# Editing an antibody Fv against a P-II nitrogen regulator

An aspartate projects from a helix of the target, a bacterial P-II family nitrogen regulator, and both chains of the starting antibody Fv formed hydrogen bonds to it. All structures and binding effects described here were predicted by computer, not measured in a laboratory.

Target sequence: MKKIEAIVKPSKLEAIKEALVLAEIPCMTISAVKGAGLQRGFTEVYRGTERKLNLLNKVKIECVVSDDNLEKAIDIIVNNAHTGEIGDGKIFVYDVADAIRIRTKERGPQAIR

Starting design: VH: QVQLQESGPGLVKPSQTLSLTCSFSGFSLAVGGYDVGWIRQPSGKGLEWLAHIYSNDEKEYNPSLKSRLTISKDTSKNQVSLKITSVTAADTAVYFCARNVSIGFNYKSWGQGTLVTVSS VL: DIQMTQSTSSLSASVGDRVTITCRASQSISQRLNWYQQKPGKAVKLLIYWADVLQSGVPSRFSGSGSGTDYTLTISSLQQEDFATYFCQQYNSLPVTFGQGTKLEIK

A model of the two together, with the target as the first chain:
Amino acid sequence: MKKIEAIVKPSKLEAIKEALVLAEIPCMTISAVKGAGLQRGFTEVYRGTERKLNLLNKVKIECVVSDDNLEKAIDIIVNNAHTGEIGDGKIFVYDVADAIRIRTKERGPQAIR
Amino acid sequence: QVQLQESGPGLVKPSQTLSLTCSFSGFSLAVGGYDVGWIRQPSGKGLEWLAHIYSNDEKEYNPSLKSRLTISKDTSKNQVSLKITSVTAADTAVYFCARNVSIGFNYKSWGQGTLVTVSS
Amino acid sequence: DIQMTQSTSSLSASVGDRVTITCRASQSISQRLNWYQQKPGKAVKLLIYWADVLQSGVPSRFSGSGSGTDYTLTISSLQQEDFATYFCQQYNSLPVTFGQGTKLEIK
């Protein structure tokens, strides 16, 4: 099992949601977040000037998927989030040691289905 | 709007080098993270994948043609080029370039194709 | 190389029909399969990727399915604009390979 954490532009959320649902990967947690990154297009560029830290509105999409669905889910997110511009975001992938369905106490892959 | 346009010589003599160019509008190769592939189609036949260039300048070639193929990118001109050396009549085809943005080889946008004829 | 076979080269159908086009790989491709539509004088269009994921802007009457070596493209209610040639393509291993195409014709 893997947890996908995708940080994407807010405008891309609906396309990603629709594609994941159509691919039968509908279980996700979505949160509004602020992200820091390199700001493209400084209006004034001075040699030796340090970049200022900007916080930008982003959406975090979290889902736990089977190992078999990992690459599919990543491809869906990339295909629907990519614009080619700075700020398209990132996907982080984490190992998940266990998952427990609270209602049934099922463990492992059965708990994320 | 993303657009790709192939250009080529139309007619090439056997044993010469075929040079093709793919020009892009609506996105930039310099900043876009785009991959580009070349695919050809002989008349009335199926598609044959030729080469692929990644946004980081890594390259993949069809092994059956690898010794004759060179793919390259010129980000200042927003162009990708393909060269095929020592051409024969078997290289007569419509040549397409196509853009990939995903991790797989999912060619999302294609040019309309350019016909190249190899003839004496 | 992985060979992709579309056993039907031409298929006749009428508007409103449900149409199924098949594609078989010479070895398992683990759903790394795309479907494309080609019409004369137009750019090739990606319809389906990852065997069953609909590309943005493609009508919902198109769907894909399959696993292992056997894959299908289905058009649930054929429209006039759907008469075209359809290609499958694998990317499980290089070189990328395509099926020979299935031409869908008006009956």
């Amino acid at each position: 099992m893997k947890k996908i954490e995708a940080i994407v532009k807010p405008s891309k959320l609906e396309a990603i949601k629709e594609a994941l649902v159509l691919a039968e990967i509908p279980c996700m947690t979505i949160s509004a977040v602020k992200g820091a990154g390199l700001q493209r297009g400084f209006t004034e560029v001075y040699r030796g000037t340090e970049r200022k830290l900007n916080l930008l509105n982003k959406v975090k999409i979290e889902c736990v998927v089977s190992d078999d669905n990992l690459e599919k889910a990543i491809d869906i997110i990339v295909n629907n989030a990519h614009t080619g511009e700075i700020g398209d975001g990132k996907i982080f992938v984490y190992d998940v040691a266990d998952a427990i369905r609270i209602r049934t106490k099922e463990r492992g892959p059965q708990a994320i289905r | 709007q993303v657009q790709l346009q192939e250009s080529g010589p139309g007619l090439v003599k056997p044993s010469q080098t075929l040079s093709l160019t793919c020009s892009f509008s609506g996105f930039s190769l310099a900043v876009g993270g785009y991959d580009v592939g070349w695919i050809r189609q002989p008349s009335g036949k199926g598609l044959e994948w030729l080469a692929h260039i990644y946004s980081n300048d890594e390259k993949e070639y069809n092994p059956s043609l690898k010794s004759r193929l060179t793919i390259s990118k010129d980000t200042s001109k927003n162009q990708v080029s393909l060269k095929i050396t020592s051409v024969t009549a078997a290289d007569t085809a419509v040549y397409f370039c196509a853009r990939n943005v995903s991790i797989g080889f999912n060619y999302k946008s294609w040019g309309q194709g350019t016909l190249v004829t190899v003839s004496s | 190389d992985i060979q992709m076979t579309q056993s039907t080269s031409s298929l006749s159908a009428s508007v409103g029909d449900r149409v199924t086009i098949t594609c078989r790989a010479s070895q398992s491709i683990s759903q790394r399969l795309n479907w494309y539509q080609q019409k004369p004088g137009k750019a090739v269009k990606l319809l389906i990727y990852w065997a069953d994921v609909l590309q943005s802007g493609v009508p919902s009457r198109f769907s894909g399915s399959g696993s292992g070596t056997d894959y299908t493209l289905t058009i649930s209610s054929l429209q006039q604009e759907d008469f075209a040639t359809y290609f499958c393509q694998q990317y499980n291993s290089l070189p990328v390979t395509f099926g020979q195409g299935t031409k869908l014709e008006i009956k």

Binder residues are marked HC (heavy chain) or LC (light chain), and unmarked residues belong to the target. Numbering is sequential along each chain.

That aspartate, D75, bonded to the backbone of HC I103 and HC G104, and to LC W50. Nearby, LC D52 formed a salt bridge with K72, while LC Y49 lay against I76 and N79. Beyond the helix, HC Y34 and HC V101 met the loop containing H82.

## Trial 1: HC I103L and HC K108Q

In CDR-H3, HC I103 rested on V78 beside its backbone bond to D75, and HC K108 hydrogen-bonded to the N79 backbone. Together, the edits were predicted to be helpful, and this variant became the incumbent, the best design so far and the basis for subsequent edits. HC L103 kept the D75 bond, while HC Q108 only grazed N79. These contacts did not explain the gain, and neither edit could be credited alone.

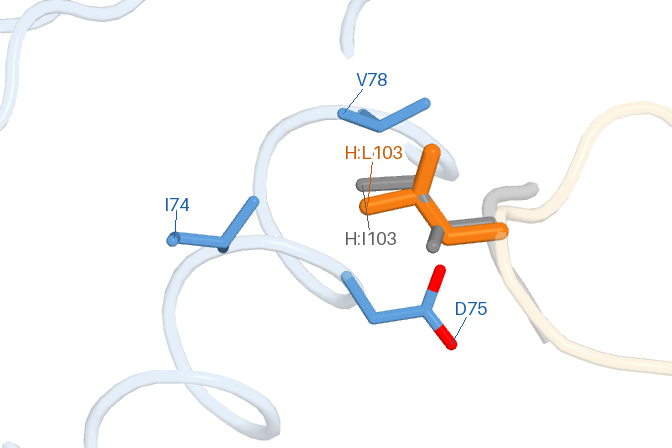
HC I103L near I74, D75 and V78, with the old side chain gray, the new one orange and target residues blue. In every panel, a dashed line is a polar contact in that particular model; the text follows the consensus of the predictions, so the two can differ.

## Trial 2: HC Y34H

HC Y34, in CDR-H1, lay against H82 and G84 and hydrogen-bonded to the T83 backbone. Predicted affinity fell with histidine, so the incumbent stayed. HC H34 retained only the H82 contact, although HC V31 now touched G84. The shorter side chain probably could not reach T83.

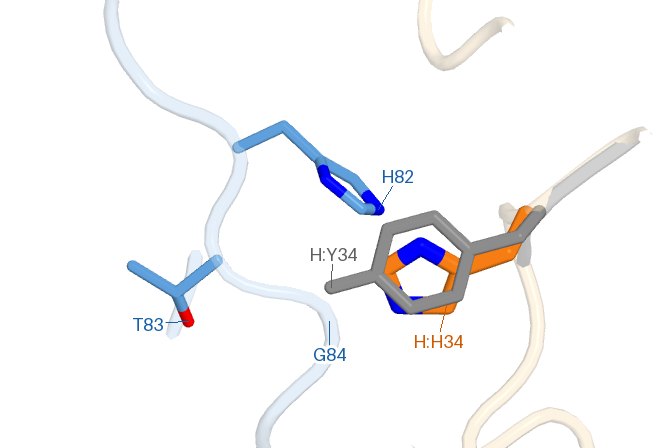
HC Y34H beside H82, T83 and G84.

## Trial 3: HC G32Y and LC R32Y

The backbone of HC G32 (CDR-H1) bonded to H82, and LC R32 (CDR-L1) formed a salt bridge with E71. The two tyrosines were expected to hurt badly and were dropped. The complex could not be modelled reliably. Crowding at the former glycine and loss of the charge pair were both plausible causes.

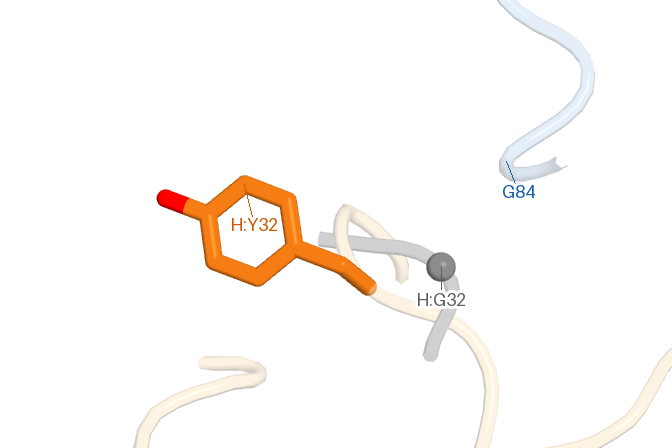
HC G32Y near G84.

## Trial 4: HC L103R and LC W50Y

HC L103 held D75 through its backbone, while LC W50, in CDR-L2, covered E71, K72 and D75 and hydrogen-bonded to the last. Predicted binding was reduced, and neither edit was kept. HC R103 formed salt bridges with E71 and D75 and touched I74, but LC Y50 contacted only K72, and LC R32 lost its bridge to E71. The new charge pairs apparently did not repay these losses.

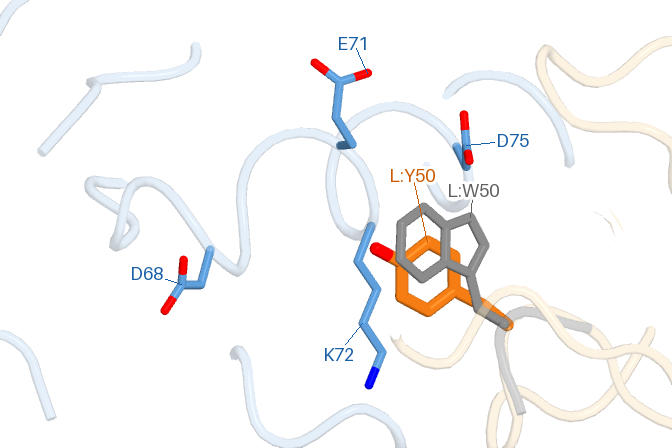
LC W50Y with D68, E71, K72 and D75.

## Trial 5: HC S102G

HC S102, in CDR-H3, only brushed D75 and N79. With glycine, predicted affinity rose sharply, giving a new incumbent. HC G102 itself made little contact, but HC N106 gained a hydrogen bond to N79. LC Y49 and LC Q55 lost theirs to that residue, and LC R32 lost its salt bridge. Glycine's small size and flexibility may have let the loop settle better against the helix.

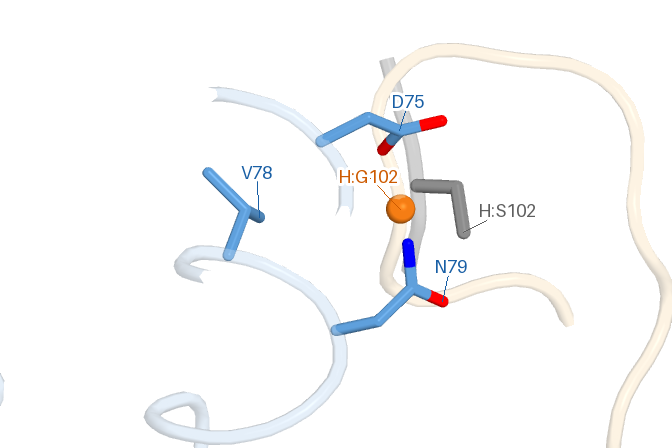
HC S102G facing D75, V78 and N79.

## Trial 6: HC L103Q

In the new incumbent, HC L103 nestled against D75 and V78 as well as making its backbone bond. Glutamine was predicted to be very harmful, so leucine remained. The backbone bond survived, but the packing disappeared, as did the bond from HC N106 to N79. A polar amide was probably a poor partner for the nonpolar V78.

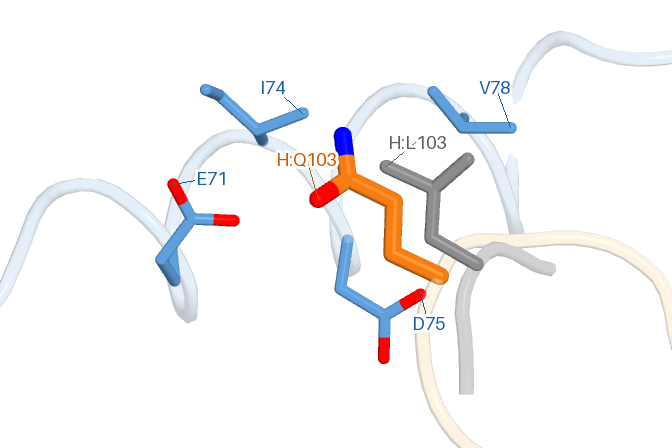
HC L103Q among E71, I74, D75 and V78.

## Trial 7: HC G102N

HC G102 lightly touched D75, V78 and N79. Asparagine greatly reduced predicted binding and was discarded. It hydrogen-bonded to D75 and pressed against D75 and N79, and LC Y49 and LC Q55 regained their N79 bonds. However, HC L103 lost its packing and HC N106 its N79 bond, suggesting that the added side chain displaced the loop.

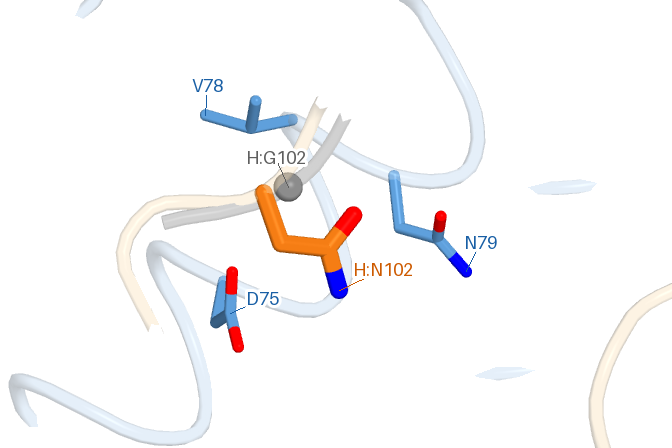
HC G102N against D75, V78 and N79.

## Trial 8: HC Y34T

HC Y34 still spanned H82, T83 and G84. Threonine was expected to hurt, and the incumbent stood. HC T34 scarcely reached H82, and HC G32 lost its bond there, though HC V31 picked up G84. A small branched residue seemed unable to replace the ring's reach.

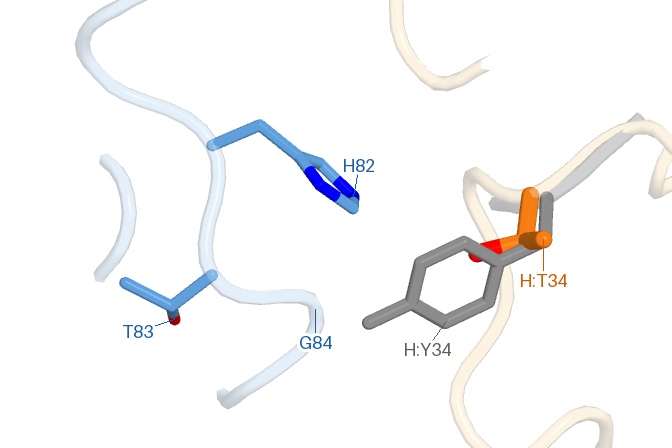
HC Y34T next to H82, T83 and G84.

## Trial 9: HC V101A and LC L54Q

HC V101 (CDR-H3) leaned on H82, whereas LC L54 (CDR-L2) just skimmed L22. Predicted affinity fell steeply, and both edits were dropped. HC A101 still met H82, and LC Q54 had no consistent target contact. Reduced nonpolar bulk at either position might have been responsible, but the contacts did not settle which.

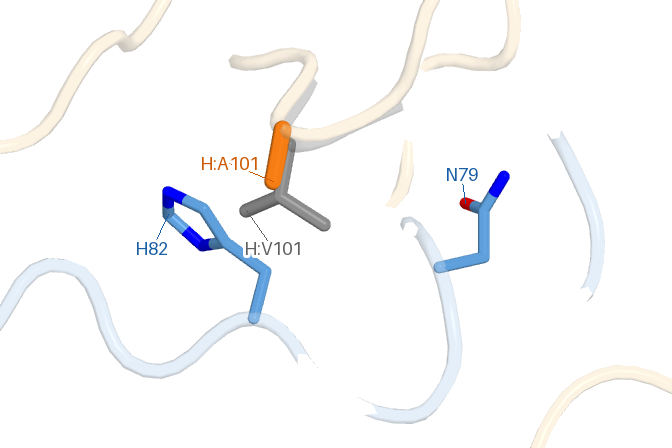
HC V101A near N79 and H82.

## Trial 10: LC R32K

By now, LC R32 made only glancing contact with E71. Predicted binding was improved by lysine, which entered the incumbent. LC K32 formed a salt bridge with E71, while HC Y34 slipped off G84. Both side chains are positive, so the gain probably reflected better placement of the charge.

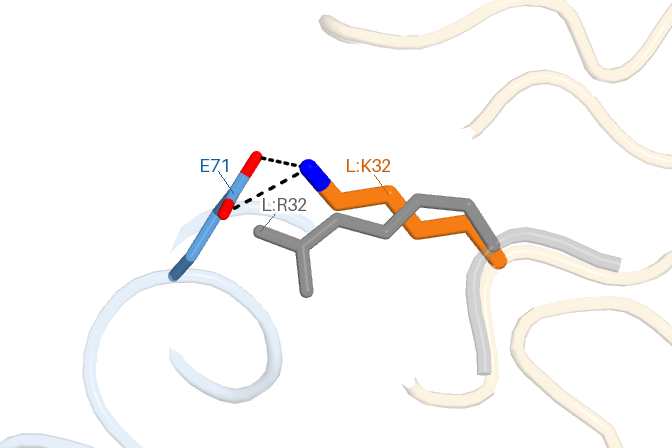
LC R32K opposite E71.

## Trial 11: LC W50D

LC W50 stretched across E71, K72 and D75, with hydrogen bonds to the latter two. Aspartate was predicted to be severely harmful and was not kept. No dependable arrangement of the complex emerged. The edit removed a broad ring and probably introduced repulsion from E71 and D75.

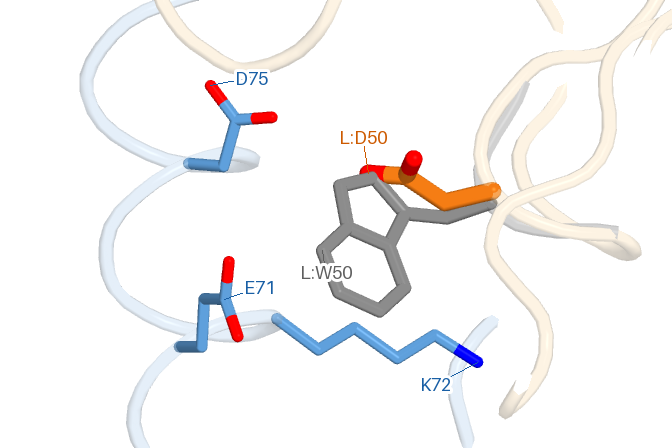
LC W50D laid onto the earlier design's pose, with E71, K72 and D75.

## Trial 12: HC G102D

HC G102 sat just within reach of D75, V78 and N79. With aspartate, predicted affinity fell a long way, so glycine stayed. HC D102 contacted all three and bonded to N79, but brought its negative charge close to D75. HC L103 lost its D75 packing, and N79 traded bonds with HC N106 and HC Q108 for bonds with LC Y49 and LC Q55. As with asparagine, crowding seemed likely, here with repulsion added.

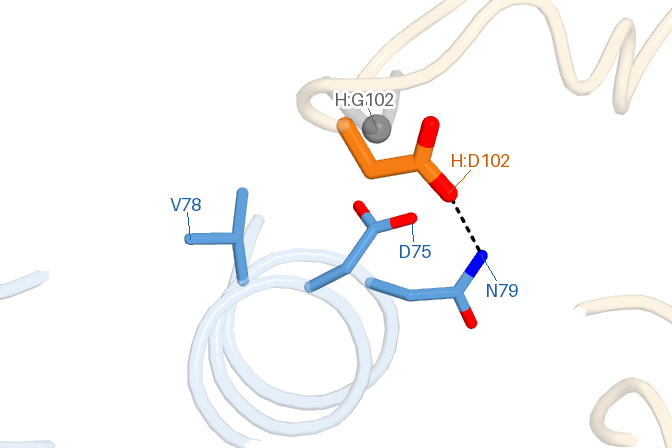
HC G102D beside D75, V78 and N79.

## Trial 13: HC Y34Q

HC Y34 rested on H82 and bonded to the T83 backbone. Glutamine was expected to hurt greatly, leaving the incumbent in place. HC Q34 touched H82 but missed T83, and HC G32 lost its H82 bond. All three replacements thus lacked the T83 bond, a likely shared cost, though the contacts did not explain glutamine's larger penalty.

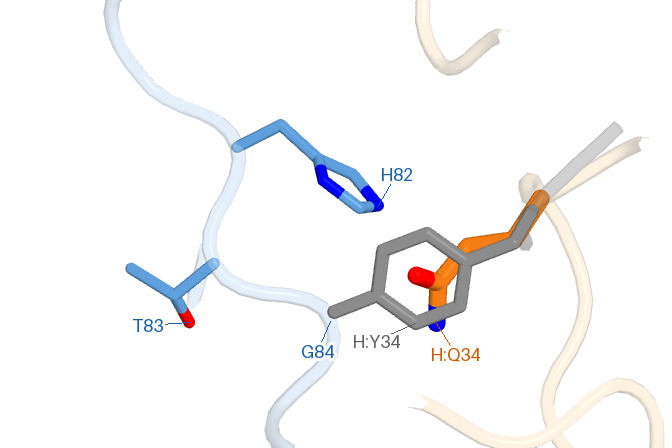
HC Y34Q with H82, T83 and G84.

## Trial 14: LC L54F

LC L54 made marginal contact with L22. Phenylalanine was predicted to be harmful and was set aside. Its ring actually lay more fully against L22, so the contacts left this result unexplained.

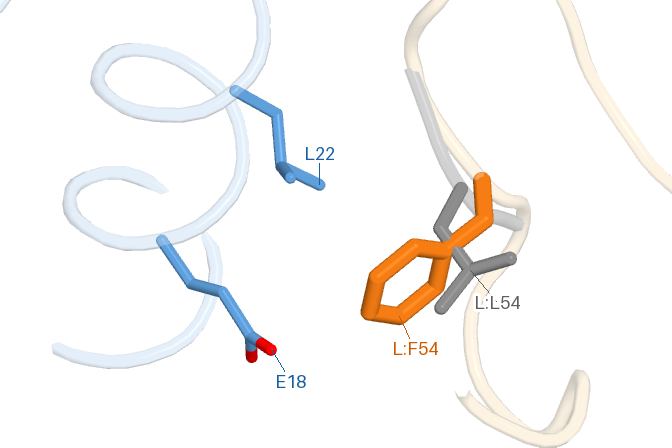
LC L54F near E18 and L22.

## Trial 15: LC Y49N

The framework residue LC Y49 lay against N79 and hydrogen-bonded to N80. Predicted binding was much reduced, and tyrosine was retained. LC N49 bonded to D75 instead, and HC V31 reached G84, but HC N106 lost its bond to N79, LC Q31 its bond to K72, and LC V53 its contact with A19. The ring may therefore have helped position both chains.

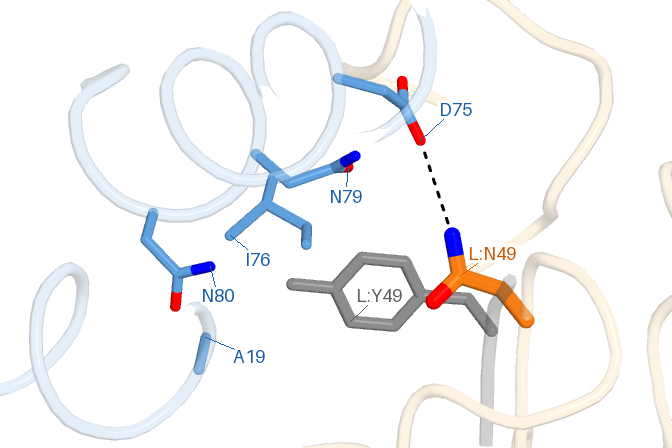
LC Y49N among A19, D75, I76, N79 and N80.

## Trial 16: LC Y49D

This edit replaced the same tyrosine, the partner of N79 and N80, with an acid. It was expected to hurt severely, and the incumbent held. The variant could not be placed on the target with any certainty. Loss of the ring, perhaps compounded by repulsion from D75, was a likely cause.

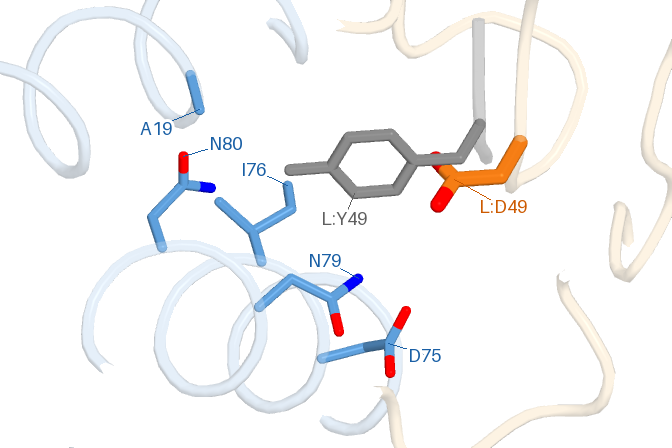
LC Y49D with A19, D75, I76, N79 and N80.

## What this target wants from a binder

The best design carried HC S102G, HC I103L, HC K108Q and LC R32K, and its predicted binding was greatly improved over the start.

Final design: VH: QVQLQESGPGLVKPSQTLSLTCSFSGFSLAVGGYDVGWIRQPSGKGLEWLAHIYSNDEKEYNPSLKSRLTISKDTSKNQVSLKITSVTAADTAVYFCARNVGLGFNYQSWGQGTLVTVSS VL: DIQMTQSTSSLSASVGDRVTITCRASQSISQKLNWYQQKPGKAVKLLIYWADVLQSGVPSRFSGSGSGTDYTLTISSLQQEDFATYFCQQYNSLPVTFGQGTKLEIK

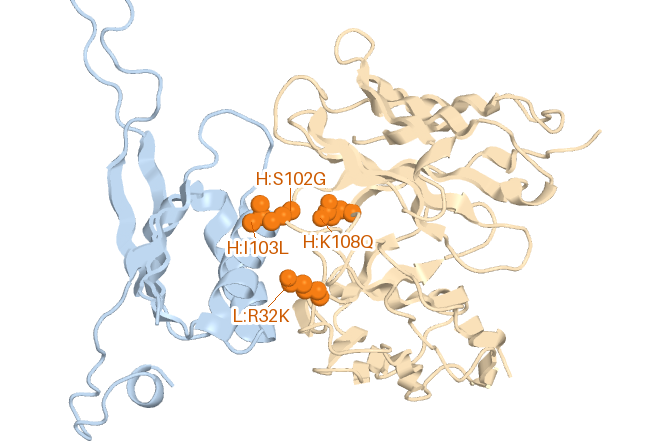
The whole final complex, with the target pale blue, the binder pale orange and side chains that differ from the start as orange spheres.

Along the helix, the predictions favored glycine at HC 102 beside a nonpolar leucine at HC 103, which met D75 and V78. They favored large aromatics at three points: LC W50 across E71, K72 and D75, LC Y49 at N79 and N80, and HC Y34 at H82 and T83. Lysine at LC 32 suited E71. HC G32 and HC V101 also held H82, though neither was tested alone.

The predictions argued against shrinking those aromatics, putting acids near D75, giving HC 102 a side chain, making HC 103 polar or enlarging LC 54. Extra contacts at one residue were a poor guide, especially when its neighbors lost theirs.